Side-chain replacements in a minibinder against a phage tail assembly chaperone

The target is the phage tail assembly chaperone protein (E, or 41 or 14) from Rhodobacterales, possibly a single domain of it.

Target sequence: MDLPITISLKRPITVDGKTIDSLTFDEPTIGAQIDYAELEDELGLAEMRHALANAGASDTGPDGIPASVSMRVTQFWIEALAGLPKGAARGIKASDQMAVNTAVDAVLSVQAAGSDEAPEVGNESPAL

Starting binder sequence: NELDKEIKIIRKVQRFLKRLLKNADDEIASRWIFRALLLAYAQFIFLEYLREKEEEEEEEEEEQ

Backbone model:
């Protein structure tokens, strides 16, 4: 998938008094990566990750991950990749959320695949 | 019905990502897999919310 990815919104949103009818998602900046590392510390994501990796995780429910944590991480990446002010992603309507989430996932997957030192982790299975 | 299909797909995605996380052999890969899992879980929460709203609307129509 080539970057950037542009999504046309079925339901335009208002950001700072301006109507936005599309979102353009591009690769994360260094600033976004730093901000995400700070969010990981704030939310305790490393501890959750290690607990999940080491436990026989249940296939039911969130495996000890609060819903708000997952939703805050999603909001963060939507805003960071689309260049939106903090909080603006809260205005995205339900009918657009699938397309937006797919675009975010695609951008972040290209980042992983583009690293020369990263193994091709996704090649082992039909992930997404 | 379409929501049920999407929910099944995202649950399969979650299961695959959990399996990958347990098999990850370095911290960087582990962080990236977990990030993807968080996004998939948020999508699952959203799809469950939509399904619940559709069920509530159907029940209200049947009662009236």
């Amino acid at each position: 998938m080539d970057l950037p990815i542009t999504i046309s919104l079925k339901r335009p949103i208002t950001v700072d008094g301006k109507t936005i009818d599309s979102l353009t998602f591009d690769e994360p900046t260094i600033g976004a990566q730093i901000d995400y590392a700070e969010l990981e510390d704030e939310l305790g994501l490393a501890e959750m990750r290690h607990a999940l990796a080491n436990a026989g995780a249940s296939d039911t429910g969130p495996d000890g991950i609060p819903a708000s944590v997952s939703m805050r991480v999603t909001q963060f990446w939507i805003e960071a990749l689309a260049g939106l002010p903090k909080g603006a992603a809260r205005g995205i309507k339900a009918s657009d959320q699938m397309a937006v989430n797919t675009a975010v996932d695609a951008v972040l997957s290209v980042q992983a695949a583009g690293s020369d030192e990263a193994p091709e982790v996704g090649n082992e299975s039909p992930a997404l | 019905n379409e929501l049920d299909k999407e929910i099944k797909i995202i649950r399969k995605v979650q299961r695959f990502l959990k399996r990958l996380l347990k098999n990850a052999d370095d911290e960087i890969a582990s962080r990236w897999i977990f990030r993807a899992l968080l996004l998939a879980y948020a999508q699952f929460i959203f799809l469950e919310y939509l399904r619940e709203k559709e069920e509530e609307e159907e029940e209200e129509e049947e009662e009236q």

All structures and binding effects here are computational predictions, not experimental measurements.

Trial 1 makes the binder replacement F34→D in the starting design, our first baseline. F34, on helix 2, rests against target L45, M48, R49, L52 and I65. Applied to this binder, the replacement is predicted to be highly detrimental to binding and is dropped. The variant cannot be placed reliably on the target, probably because a short, charged side chain suits this largely hydrophobic patch poorly.

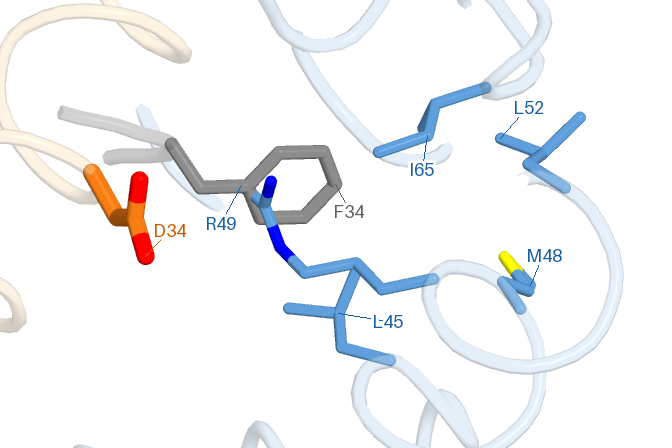
F34→D, with the old side chain in gray, the new one in orange, and target L45, M48, R49, L52 and I65 in blue. Throughout, dashed lines are the polar contacts of just the one model drawn; some don't hold up in repeat predictions, and the text doesn't count them.

Trial 2 is K18→I + E27→S + L39→P. K18, on helix 1, bonds to target D63 and the S58 backbone. On helix 2, E27 bonds to target R49 and H50, and L39 touches target T74. Taken together, the replacements appear to disfavor predicted binding strongly and are discarded. I18 and S27 lose those polar bonds, while P39 meets target V104. Proline may also distort the helix, but the effects cannot be separated.

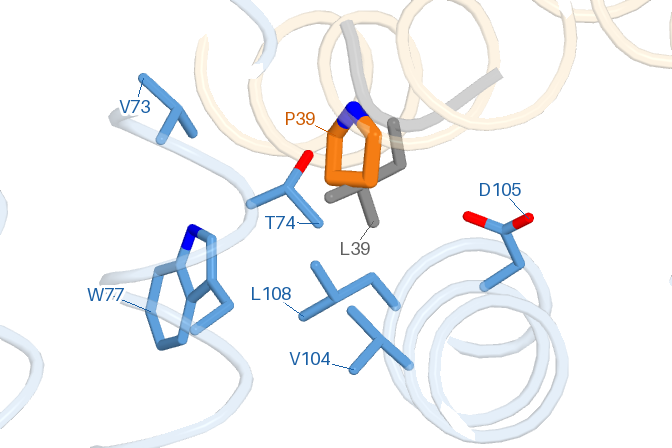
L39→P beside target T74, W77, V104 and L108.

Trial 3 is R35→I + A36→L + A42→N, all on helix 2. R35 lies against target Y36, W77 and L108 and hydrogen-bonds to Q111. Binder A36 has no stable partner, and A42 touches target S70 and M71. When these replacements enter the baseline, predicted binding improves, and all three are carried forward. I35 retains target Y36 and W77, L36 reaches target L108 and S109, and N42 meets target S70 and T74. Better hydrophobic packing is a plausible reason, though no single replacement can take the credit.

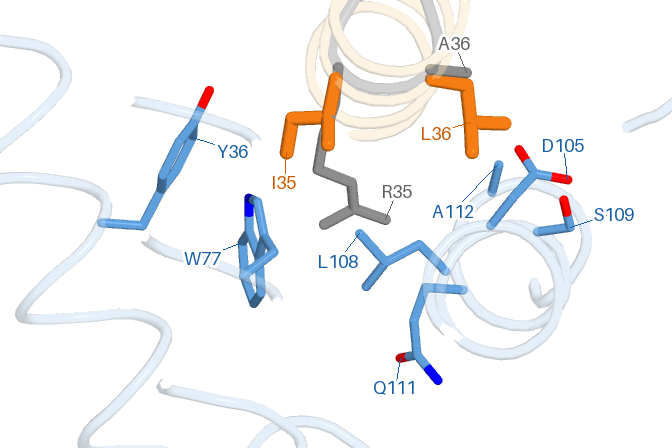
R35→I + A36→L among target Y36, W77, L108 and S109.

Trial 4 is R15→H + L21→K + F46→E. On helix 1, R15 touches target D59, and L21 touches target R49, L52 and A53. F46, on helix 2, meets target A94 and Q97. The variant is expected to bind far less tightly than the baseline and is set aside. No dependable bound arrangement emerges. Putting charges at two hydrophobic contacts may be responsible, especially with K21 near target R49.

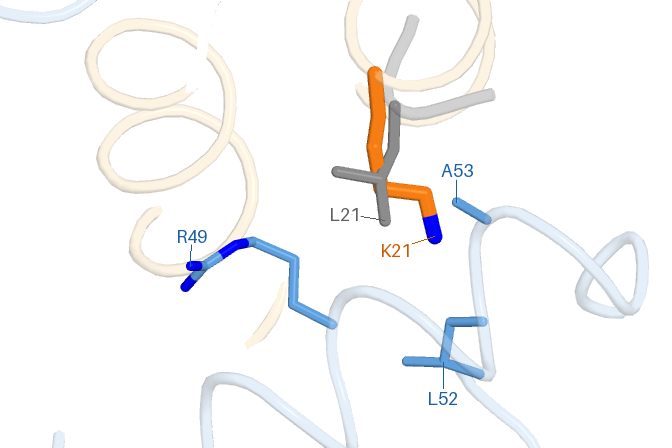
L21→K beside target R49, L52 and A53.

Trial 5 is V13→R, on helix 1, where valine touches target L128. Predicted affinity increases relative to the baseline, and R13 is kept. The arginine forms a salt bridge with target D105 and a hydrogen bond with S109. Its length and positive charge likely let it use polar partners that valine cannot.

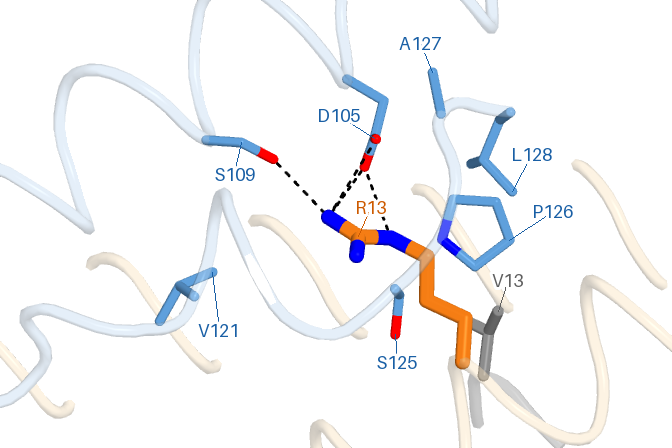
V13→R with target D105, S109 and L128.

Trial 6 is Q14→I + F16→Y + L20→E, on helix 1. Q14 hydrogen-bonds to the target G61 backbone, F16 touches target V121 and E124, and L20 also touches V121. The combination is predicted to be neutral for binding, so the baseline stays. None of the new side chains holds a lasting contact, which suggests that the old contacts contribute little.

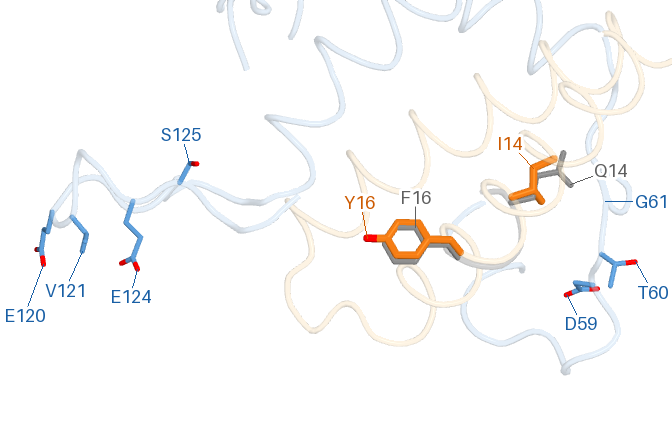
Q14→I + F16→Y with target G61, V121 and E124.

Trial 7 is R19→F + D26→R + F34→H. R19, on helix 1, has no regular partner, and loop residue D26 lies near the similarly charged target E117. F34 sits against target L45, M48, R49 and I65. As a set, the replacements appear to disfavor modelled binding and are not kept. F19 finds no partner, R26 grazes target D116, and H34 loses target I65. The smaller, more polar ring is a likely cause, although it is not tested alone.

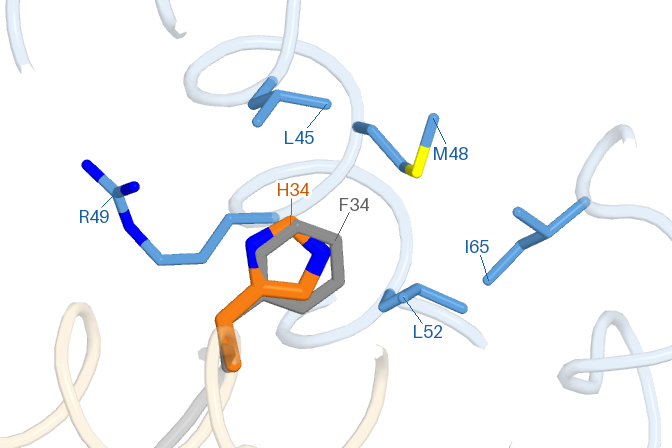
F34→H with target L45, M48, R49, L52 and I65.

Trial 8 is R11→N + L20→A + S30→Q. On helix 1, R11 touches target T60 and L20 touches target V121, while S30 on helix 2 hydrogen-bonds to target R49. With these introduced, computed binding holds steady, and the baseline is unchanged. N11 still meets T60, A20 loses its contact, and Q30 only brushes R49. A new salt bridge from binder R15 to target D59 may offset small losses.

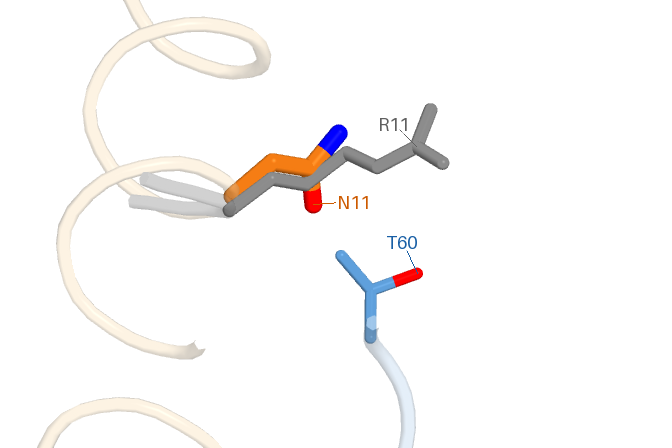
R11→N next to target T60.

Trial 9 is D25→N + S30→Q + R31→I. Loop residue D25 skims target E117, and S30 bonds to target R49. R31, on helix 2, touches target Y36 and forms a salt bridge with E40. The variant is expected to bind about as well as the baseline and is not adopted. N25 and Q30 make only marginal contacts, and I31 leans on target R49. The lost polar bonds seem dispensable, or the new packing compensates.

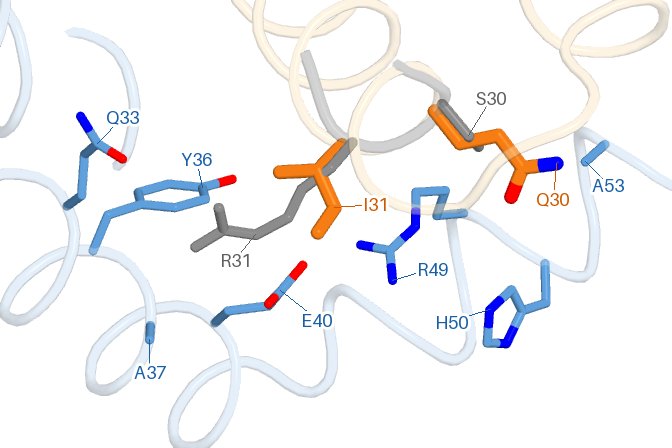
S30→Q + R31→I near target Y36, E40, R49 and H50.

Trial 10 is I10→T + R13→E + L47→E. I10, on helix 1, has no consistent contact, R13 bonds to target D105 and S109, and L47, on helix 2, touches target M98. Predicted affinity decreases sharply, and the baseline stands. T10 remains unengaged, E47 scarcely reaches M98, and E13 places a negative charge beside D105. Turning attraction into repulsion probably contributes, though the other replacements may matter too.

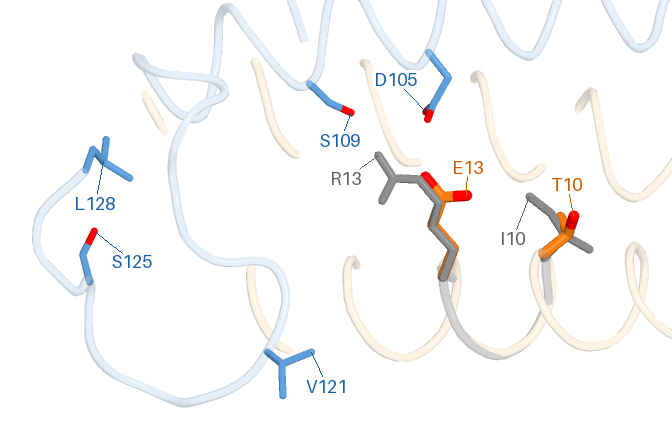
I10→T + R13→E with target D105, S109 and L128.

Trial 11 is F34→I, replacing the ring that lies against target L45, M48, R49 and I65. This is predicted to be very detrimental to binding, so F34 stays. I34 reaches only target R49 and L52, and binder K18 loses its bonds to target S58 and D63. Alongside the aspartate and histidine variants, this suggests that the site needs both the size and the nonpolar character of phenylalanine.

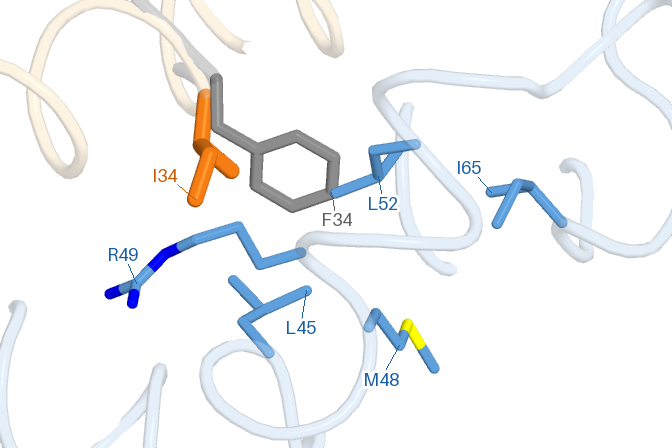
F34→I with target L45, M48, R49, L52 and I65.

Trial 12 is A29→I + I35→V + L37→F, on helix 2. A29 touches target E117, I35 rests on target Y36 and W77, and L37 just reaches target L52. Taken together, they appear binding-neutral in the prediction and are not retained. I29 meets target A112, V35 keeps both aromatic partners, and F37 contacts target L52 and P62. Helix 1 loses contacts with the target loop at S58 to T60, perhaps cancelling any gain.

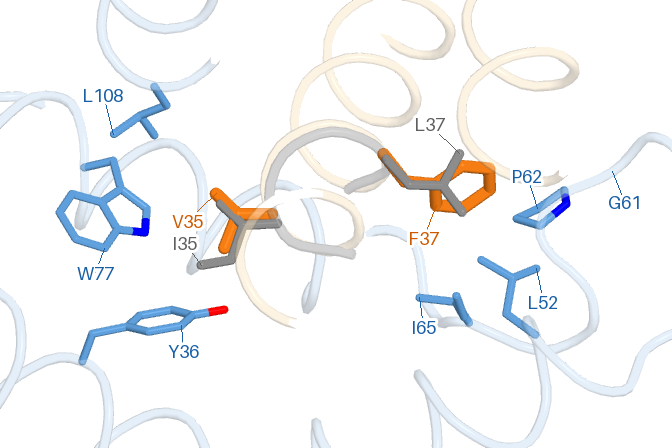
I35→V + L37→F among target Y36, L52, P62 and W77.

Trial 13 is I28→K, at a helix 2 position with no persistent target contact. When it enters the baseline, modelled binding holds steady, and I28 is left in place. The lysine also finds no partner, so this position probably lies outside the interface.

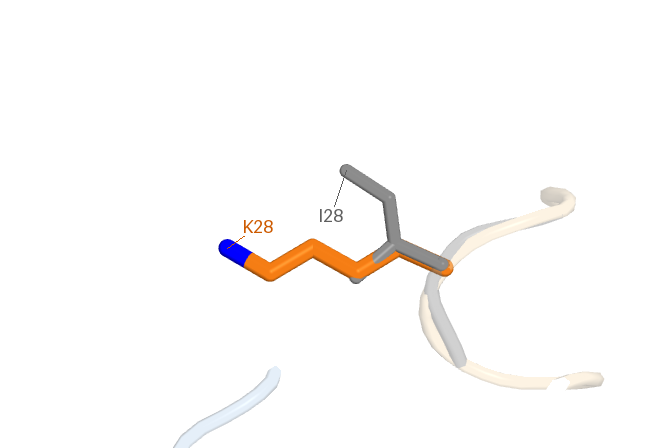
I28→K, with no target residue near enough to draw.

Trial 14 is L20→R, on helix 1, where leucine touches target V121. The variant is expected to bind about as tightly as the baseline, which is retained. R20 hydrogen-bonds to the target A112 backbone instead. Since glutamate and alanine also appear here in neutral combinations, the position seems permissive.

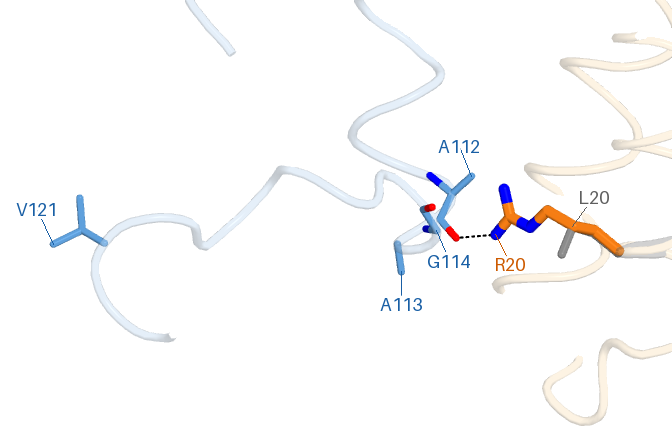
L20→R near target A112 and V121.

Trial 15 is R13→L, replacing the arginine that bonds to target D105 and S109. Computed affinity decreases against the baseline, so R13 stays. Leucine makes no sustained target contact. With valine and the glutamate combination also faring worse than arginine, the polar bonds are the likely source of its advantage.

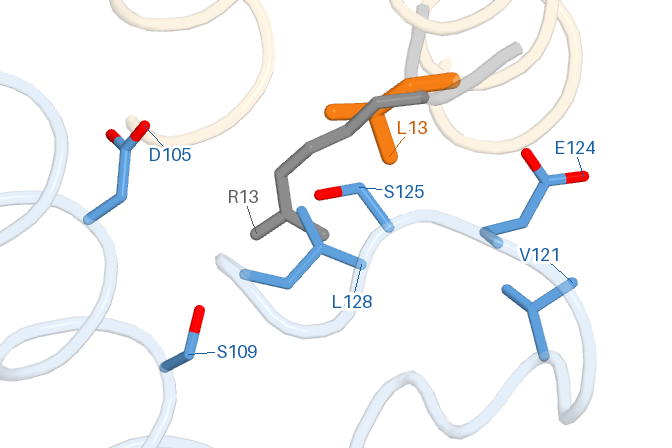
R13→L with target D105, S109 and L128.

Trial 16 is Q14→I, on helix 1, where glutamine hydrogen-bonds to the target G61 backbone. The replacement is predicted to be neutral for binding and is not carried forward. Isoleucine loses the bond and gains no contact. As trial 6 suggests, this bond probably adds little, perhaps because water can satisfy the same groups.

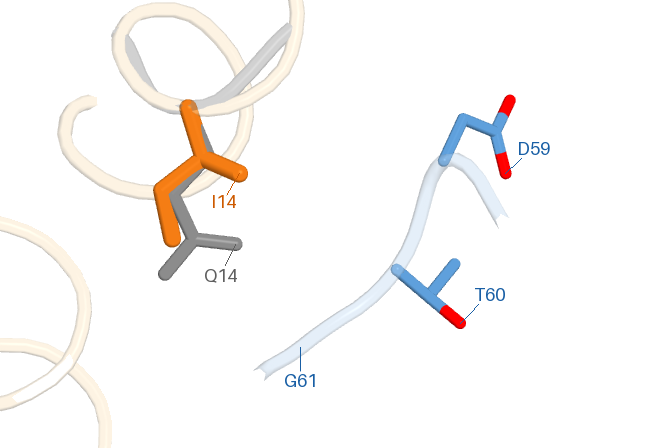
Q14→I beside target D59, T60 and G61.

The best design overall comes from trial 5. It carries V13→R + R35→I + A36→L + A42→N and is predicted to bind far better than the starting design, with a confidently modelled interface.

Final binder sequence: NELDKEIKIIRKRQRFLKRLLKNADDEIASRWIFILLLLAYNQFIFLEYLREKEEEEEEEEEEQ

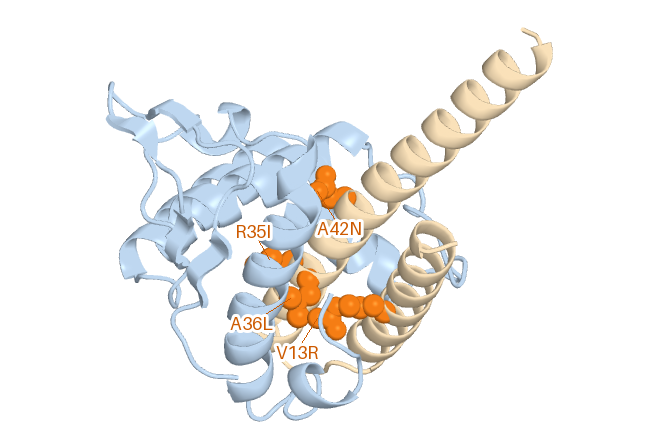
The final complex, with the target in pale blue, the binder in pale orange, and the replaced side chains R13, I35, L36 and N42 as orange spheres.

The predictions favor two binder features most clearly, each supported by single replacements. One is a large, nonpolar aromatic ring at position 34, against target L45, M48, R49 and I65. The other is a long, positive side chain at position 13, where arginine reaches target D105 and S109. They also favor, as a group, aliphatic residues at binder positions 35 and 36, facing target Y36, W77 and L108, together with asparagine at binder position 42.

Binder K18, L21, E27, L39 and F46 are sensible to preserve, although the evidence comes only from combined replacements. Binder positions 14, 20 and 28 tolerate the changes tried. The predictions argue against smaller or more polar residues at 34, against hydrophobic or acidic residues at 13 and, less certainly, against proline within helix 2 or new charges at the hydrophobic contacts made by positions 21, 46 and 47.